# A helical minibinder against a TFIIB-type zinc ribbon-containing protein

The starting design is an 86-residue minibinder that lays two helices against its target, a TFIIB-type zinc ribbon-containing protein from an Anaerolineales bacterium.

Target sequence: MKLLPLACPQCHTALLANNPDIVVSCPNCQAIIQIDEEGLTRLPASFIAPPAGPETPVQSWLPFWMFEAKVNLGERKSQGGRSQENEARALWGQQRRFFIPAWELPMAQLRQISSDFVQTPPRMARLGAAPAGGPPMTPASTSAADAAKMIEFIVLDIEARRSDYLRHLHYDVQIKDGPHLVLLPADGRGLMHRH

Starting design: GAEEIREAIFALQDELKELIDIDLAIYQAAERIESSGRPLTEEEEFAYMSSRAAVFLAMMDALDQIEALFKLLKKEEKREAEEEEQ

Structure prediction before any mutation:
Amino acid sequence: MKLLPLACPQCHTALLANNPDIVVSCPNCQAIIQIDEEGLTRLPASFIAPPAGPETPVQSWLPFWMFEAKVNLGERKSQGGRSQENEARALWGQQRRFFIPAWELPMAQLRQISSDFVQTPPRMARLGAAPAGGPPMTPASTSAADAAKMIEFIVLDIEARRSDYLRHLHYDVQIKDGPHLVLLPADGRGLMHRH
Amino acid sequence: GAEEIREAIFALQDELKELIDIDLAIYQAAERIESSGRPLTEEEEFAYMSSRAAVFLAMMDALDQIEALFKLLKKEEKREAEEEEQ
């Protein structure tokens, strides 16, 4: 079997990718490149500014697939009081933004991060351009298609963890916008938007 | 009946919790090897990727089954309500 060379489609610099990597950044021009069976495709991406606070340098950029989706919460049966029902109806009463981690991490952590960001969205101040000479992007290993499937799992996770002992849930997810590749800053403690 | 369908949904939700634990165990086993100062072998990497892919597919299948059972539950609850009105 012959390995084909991987070259950045923008600047022709050799790309570094390991097997399960499906999105990497070019080490020279910082283009974000999707790797699939049909070749290399440049992807638009948004770099998100660190939150305000103590000066901690960005150590890496962590990729997320971001979606806007309307969750139509249908029948919901539980054994608790009305406050959890009201909170569920309020949460899903408007279109929500979903952030699905795309780098290699356990599903338990992916679930925790995604659920937290639905309930407490990160501040979305986009940088005007990719940071020059900045830290590397962590390669992505989860496809946008797989990330879209995880939205339903995140909805179930949020609702099943409510304290009203959920017994029954009907919902429908309508993706309104996305997928968008979004890069959030991390330091030695992890995602800076979760400190 | 409706109650049997509810019990099946709960069993699938419990399966999802188990699958998440299995995925974490697979991830941690690979992490322990790399923390010892060596990379995974090709065989270990293949086993790792294959096992996690299998768990992911099982989770997606469980979610599909839960959705299908919610639809059946709605039909069965309507049928039972109509029988009570007779």

On the binder's first helix, Asp23 hydrogen-bonds to the backbone of target Met107, while Leu24 and Tyr27 rest on target Pro106. On the second, Tyr48 and Arg52 engage target Glu104, and Phe56, Met59 and Leu63 cover a hydrophobic patch formed by target Met107, Met150 and Phe153.

All structures and effects on binding described here are computed, so they are plausible estimates and not measurements. Each variant carries substitutions in the best binder so far, called the template.

## The surface around target Phe153

The first variant is Glu3→Lys/Leu63→Gly. Glu3 has no lasting contact with the target, whereas Leu63 lies against target Phe153. Computed binding falls sharply, and the binder cannot be placed with confidence. Glycine removes a hydrophobic side chain and tends to destabilize helices, making it the likelier cause, although the two changes are not separated.

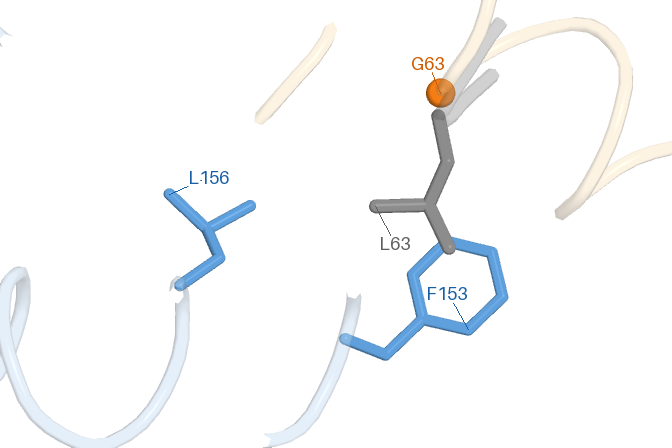
Leu63→Gly, with the old side chain in gray, the new residue in orange, and target Phe153 and Leu156 in blue. Here and below, any dashes link polar atoms that lie close in one sampled model; a bond that most other predictions lack is treated as absent in the text.

Ile20→Val/Phe70→Arg alters both helices. Ile20 touches target Ala108, Arg111 and Phe153, and Phe70 lies along the target loop from His168 to His170. The pair is predicted to be beneficial and becomes the template. Val20 still meets Ala108 and Phe153, while Arg70 forms a salt bridge with target Glu152 and leans on target Tyr171, hydrogen-bonding to its backbone. These polar links plausibly explain the gain, though valine may contribute.

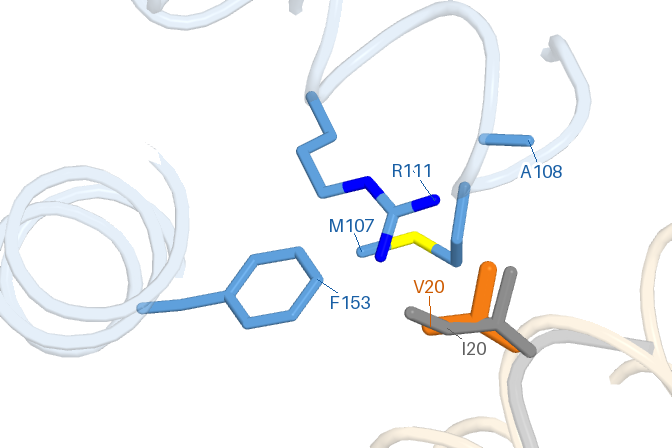
Ile20→Val beside target Met107, Ala108, Arg111 and Phe153.

In Tyr27→Phe/Leu63→Gln, the original residues contact target Pro106 and Phe153, respectively. The variant scores far below the template. Both replacements keep those partners, so the contacts alone do not explain the drop. Placing a polar amide against an aromatic ring may be costly, as may losing the tyrosine hydroxyl.

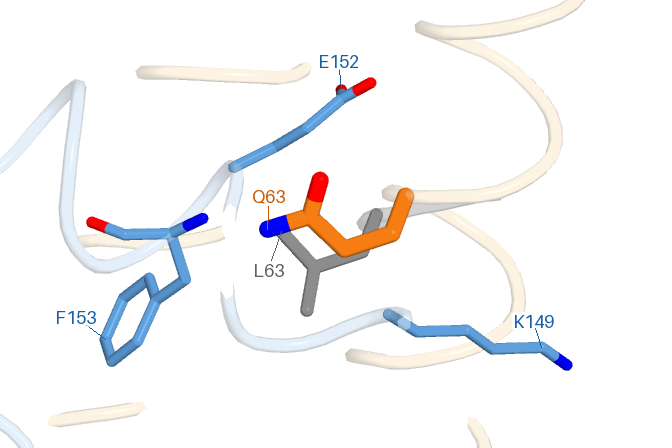
Leu63→Gln with target Lys149, Glu152 and Phe153.

Val20→Arg/Phe56→Ile replaces the valine next to target Ala108 and Phe153 and the ring that spans target Met107, Asp146 and Met150. The combination is predicted to be strongly deleterious, and no reliable arrangement of the complex emerges. Arginine may be too long and polar for its site, and isoleucine may cover less of the patch than phenylalanine.

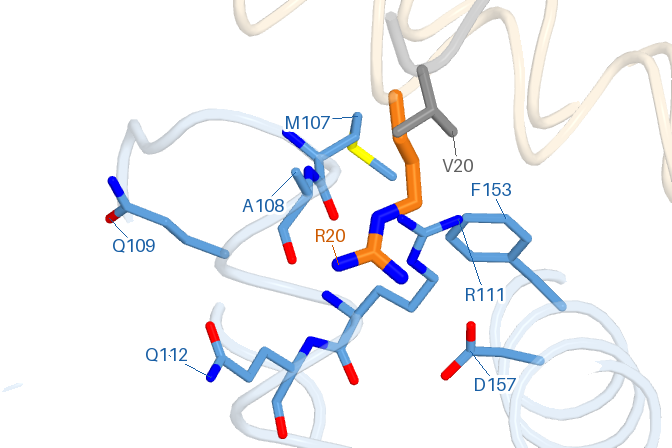
Val20→Arg, laid onto the template's pose, near target Met107, Ala108, Arg111, Phe153 and Asp157.

## The flanks of the helices and target Glu152

Leu57→Arg changes a second-helix residue with no steady partner on the target. Computed binding goes up, and this variant takes over as the template. Arg57 has no steady partner either, and binder Met49 loses contact with target Pro20, so the contacts offer no explanation. One possibility is that a positive charge suits the surface of this acidic binder better than leucine does.

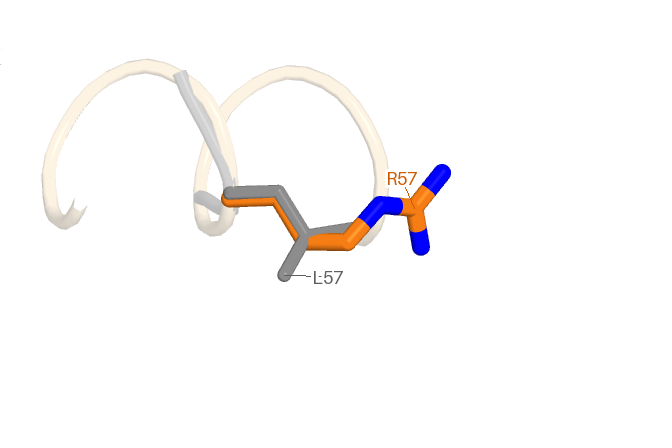
Leu57→Arg, with no target residue near enough to be drawn.

Glu45→Tyr/Arg70→His pairs a position that makes no stable contact with the arginine that holds target Glu152 and Tyr171. It scores below the template. Tyr45 remains unengaged, and His70 touches target His170 and Tyr171 without the salt bridge or backbone hydrogen bond. Their loss probably outweighs a new salt bridge between binder Arg57 and target Asp146.

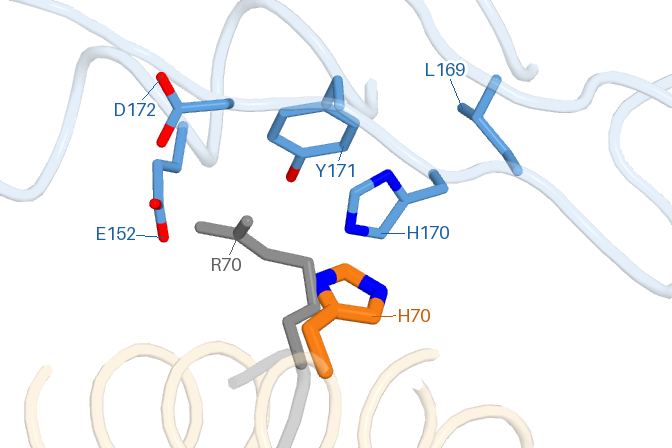
Arg70→His among target Glu152, Leu169, His170, Tyr171 and Asp172.

Leu16→Tyr enlarges a first-helix residue that does not consistently reach the target. Computed binding drops steeply. The tyrosine reaches target Phe153, but binder Met59 loses its contact with that ring, suggesting that the added bulk disturbs the existing packing.

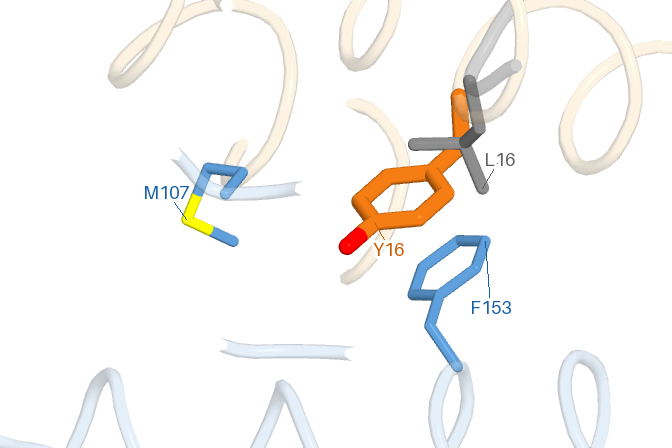
Leu16→Tyr with target Met107 and Phe153.

In Leu63→Glu/Glu67→Phe, the leucine sits against target Lys149 and Phe153, and the glutamate, one helical turn away, only grazes target Glu152. The pair is predicted to be highly deleterious, and the binder's position becomes uncertain. Burying a carboxylate against Phe153 is a likely penalty, although the effect of the new phenylalanine is unknown.

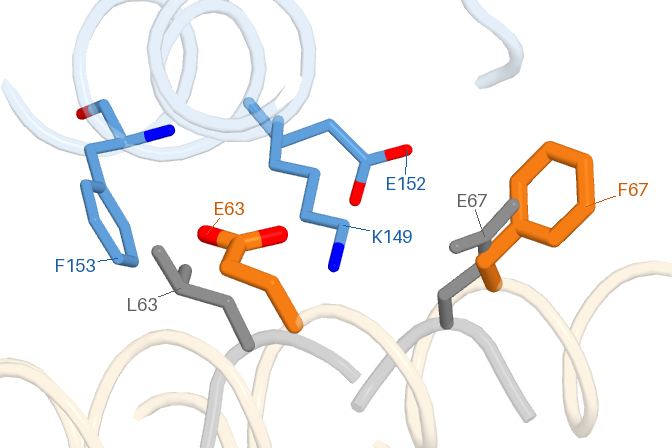
Leu63→Glu/Glu67→Phe with target Lys149, Glu152 and Phe153.

## Target Lys149 and the neighboring patch

Asp64→Glu/Glu77→Asp changes the lengths of two acidic side chains. In the template, Asp64 forms a salt bridge with target Lys149, and Glu77 hydrogen-bonds to target His170 while lying near the like charge of target Glu75. The variant is predicted to be neutral. Glu64 preserves the salt bridge and Asp77 only brushes His170, which suggests that this outlying hydrogen bond adds little.

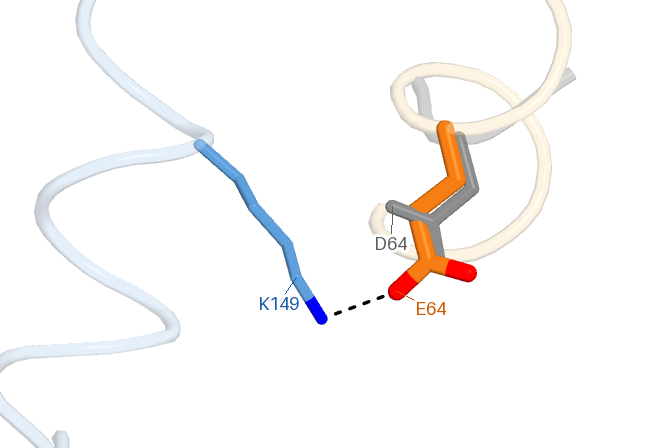
Asp64→Glu next to target Lys149.

Phe10→Asp/Asp64→Trp replaces a ring that rests on target Arg167, together with the acidic partner of target Lys149. Computed binding goes down by a wide margin. Neither new residue holds on to the target. Tryptophan cannot supply the lost charge pair, a plausible cause, but the aspartate at binder position 10 could also be responsible.

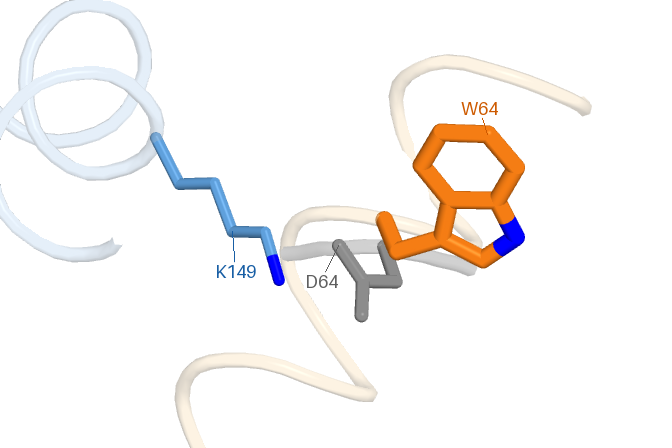
Asp64→Trp with target Lys149.

Met59→Phe places a ring where methionine touches target Met107 and Phe153. This variant scores about level with the template, which is retained. Phe59 keeps both partners and adds target Met150, while binder Phe56 loses Met107. The larger residue seems to redistribute the packing without improving it.

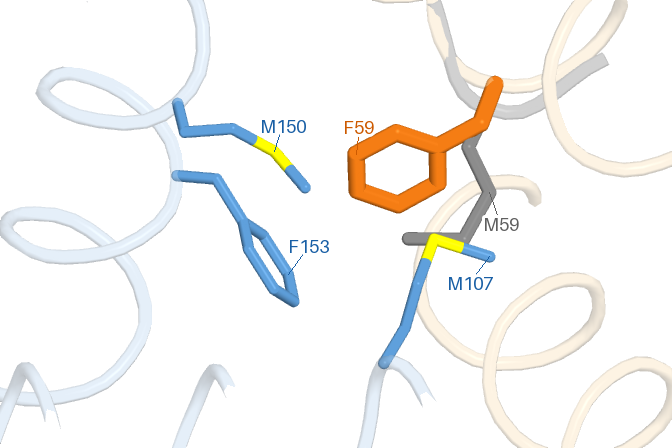
Met59→Phe facing target Met107, Met150 and Phe153.

Tyr27→Phe/Asp64→His involves the tyrosine on target Pro106 and the aspartate paired with target Lys149. The result is predicted to be deleterious. Phe27 stays on the proline, but His64 makes no lasting contact. The missing salt bridge is the most visible explanation, although a cost from Tyr27→Phe cannot be excluded, since both variants carrying it fall behind.

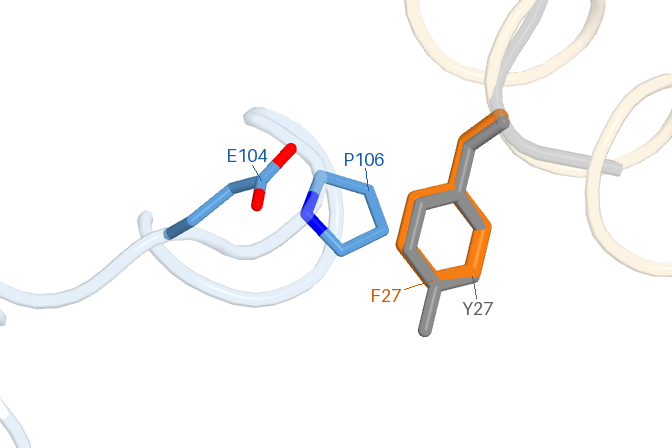
Tyr27→Phe beside target Glu104 and Pro106.

Leu63→Arg/Glu67→Arg puts positive charges in place of the leucine on target Lys149 and Phe153 and the glutamate at the edge of target Glu152. It scores far below the template. Both arginines form salt bridges with Glu152, yet binder Val20 loses target Phe153, and binder Met60 loses target Asp146 and Met150. The new charge pairs apparently cannot make up for disturbed hydrophobic packing, consistent with every other variant that replaces Leu63.

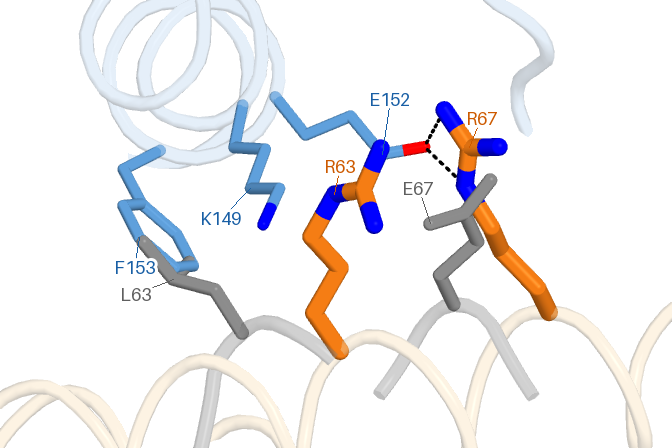
Leu63→Arg/Glu67→Arg opposite target Lys149, Glu152 and Phe153.

## The target's Leu169 loop and the nearby helix

Asp64→Glu/Leu73→Phe lengthens the partner of target Lys149 and enlarges a leucine that lightly touches target His168 and His170. Computed binding is essentially unchanged. The salt bridge again survives, and Phe73 settles against target Leu169 and His170. Additional packing at this edge appears to bring little benefit.

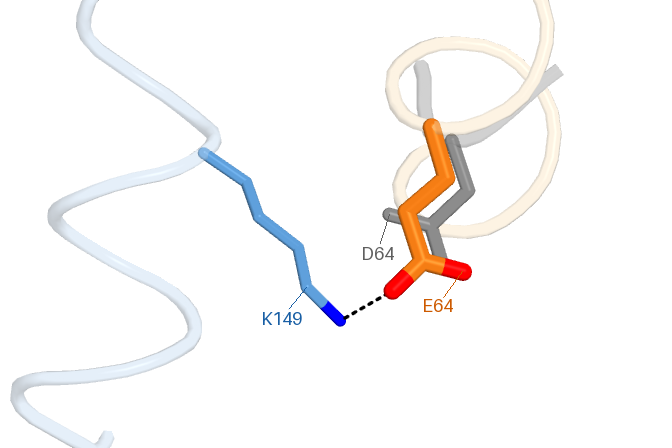
Asp64→Glu alongside target Lys149.

Phe10→Asn removes the first-helix ring that contacts target Arg167. The substitution is predicted to be neutral, and the template stays as it is. Asn10 finds no regular partner, so the ring seems dispensable. The large loss with Phe10→Asp/Asp64→Trp therefore more likely reflects the tryptophan, or the negative charge at position 10, than the missing ring.

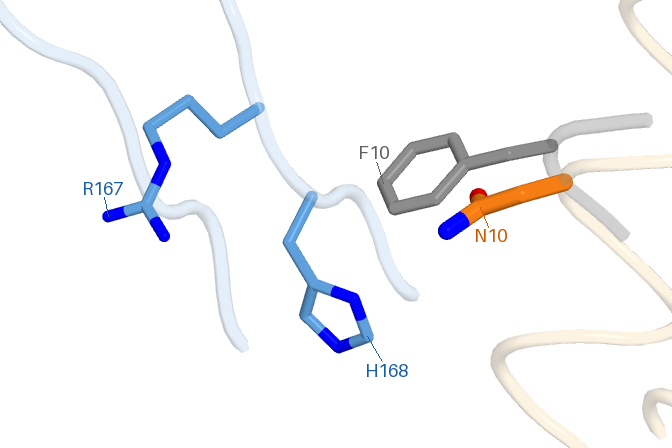
Phe10→Asn near target Arg167 and His168.

In Gln13→Ile/Met60→Leu, the glutamine lies against target Leu156, and the methionine against target Asp146, Lys149 and Met150. The variant scores above the template and replaces it. Ile13 only skims Leu156, and Leu60 keeps Asp146 and Lys149 but not Met150. Elsewhere, binder Ile9 and Phe10 gain contact with target Leu169, binder Met49 returns to target Pro20, and binder Arg6 leaves target His168. The benefit may come from a small adjustment in how the helices sit, and cannot be assigned to either substitution alone.

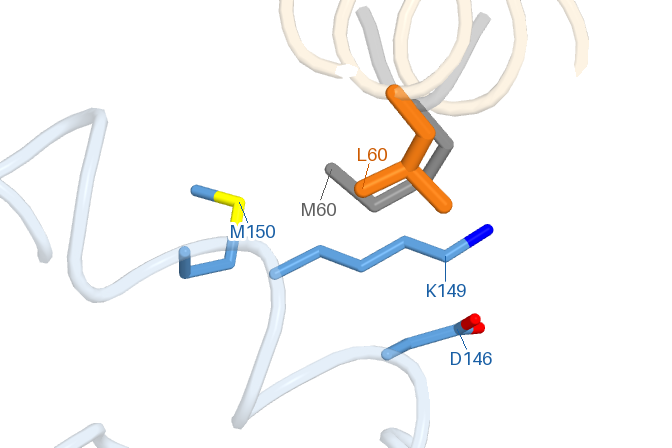
Met60→Leu with target Asp146, Lys149 and Met150.

## The interface as a whole

The best design carries Gln13→Ile/Ile20→Val/Leu57→Arg/Met60→Leu/Phe70→Arg. Its computed binding is far above that of the starting design, and its interface is predicted with confidence.

Final design: GAEEIREAIFALIDELKELVDIDLAIYQAAERIESSGRPLTEEEEFAYMSSRAAVFRAMLDALDQIEALRKLLKKEEKREAEEEEQ

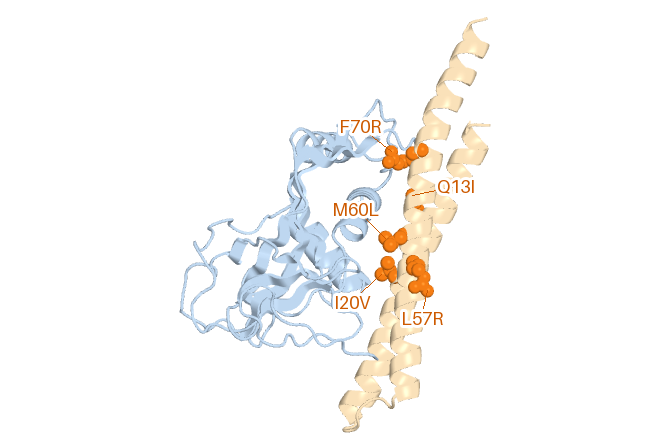
The final complex, with the target in pale blue, the binder in pale orange, and side chains that differ from the start as orange spheres.

The predictions favor a closely fitted hydrophobic center over target Met107, Met150 and Phe153. The binder supplies a small aliphatic residue at position 20, phenylalanine at 56, methionine or phenylalanine at 59, and leucine at 63, with another leucine alongside at 60.

Around this center, they favor complementary charges: aspartate or glutamate at binder position 64 for target Lys149, and arginine at 70 for target Glu152 and the backbone of target Tyr171. Arginine is also preferred to leucine at 57, despite having no steady contact in the final complex. Binder Asp23, Tyr48 and Arg52 retain their polar links to the target segment from Glu104 to Met107, although no variant tests them. Binder positions 10, 73 and 77 tolerate some change.

The predictions disfavor tyrosine at binder position 16. On the evidence of paired substitutions, they also argue against glycine or a polar or charged residue at 63, arginine at 20 together with isoleucine at 56, and loss of the salt bridge at 64 or 70. Added contacts are not expected to help when they displace the packing around target Phe153.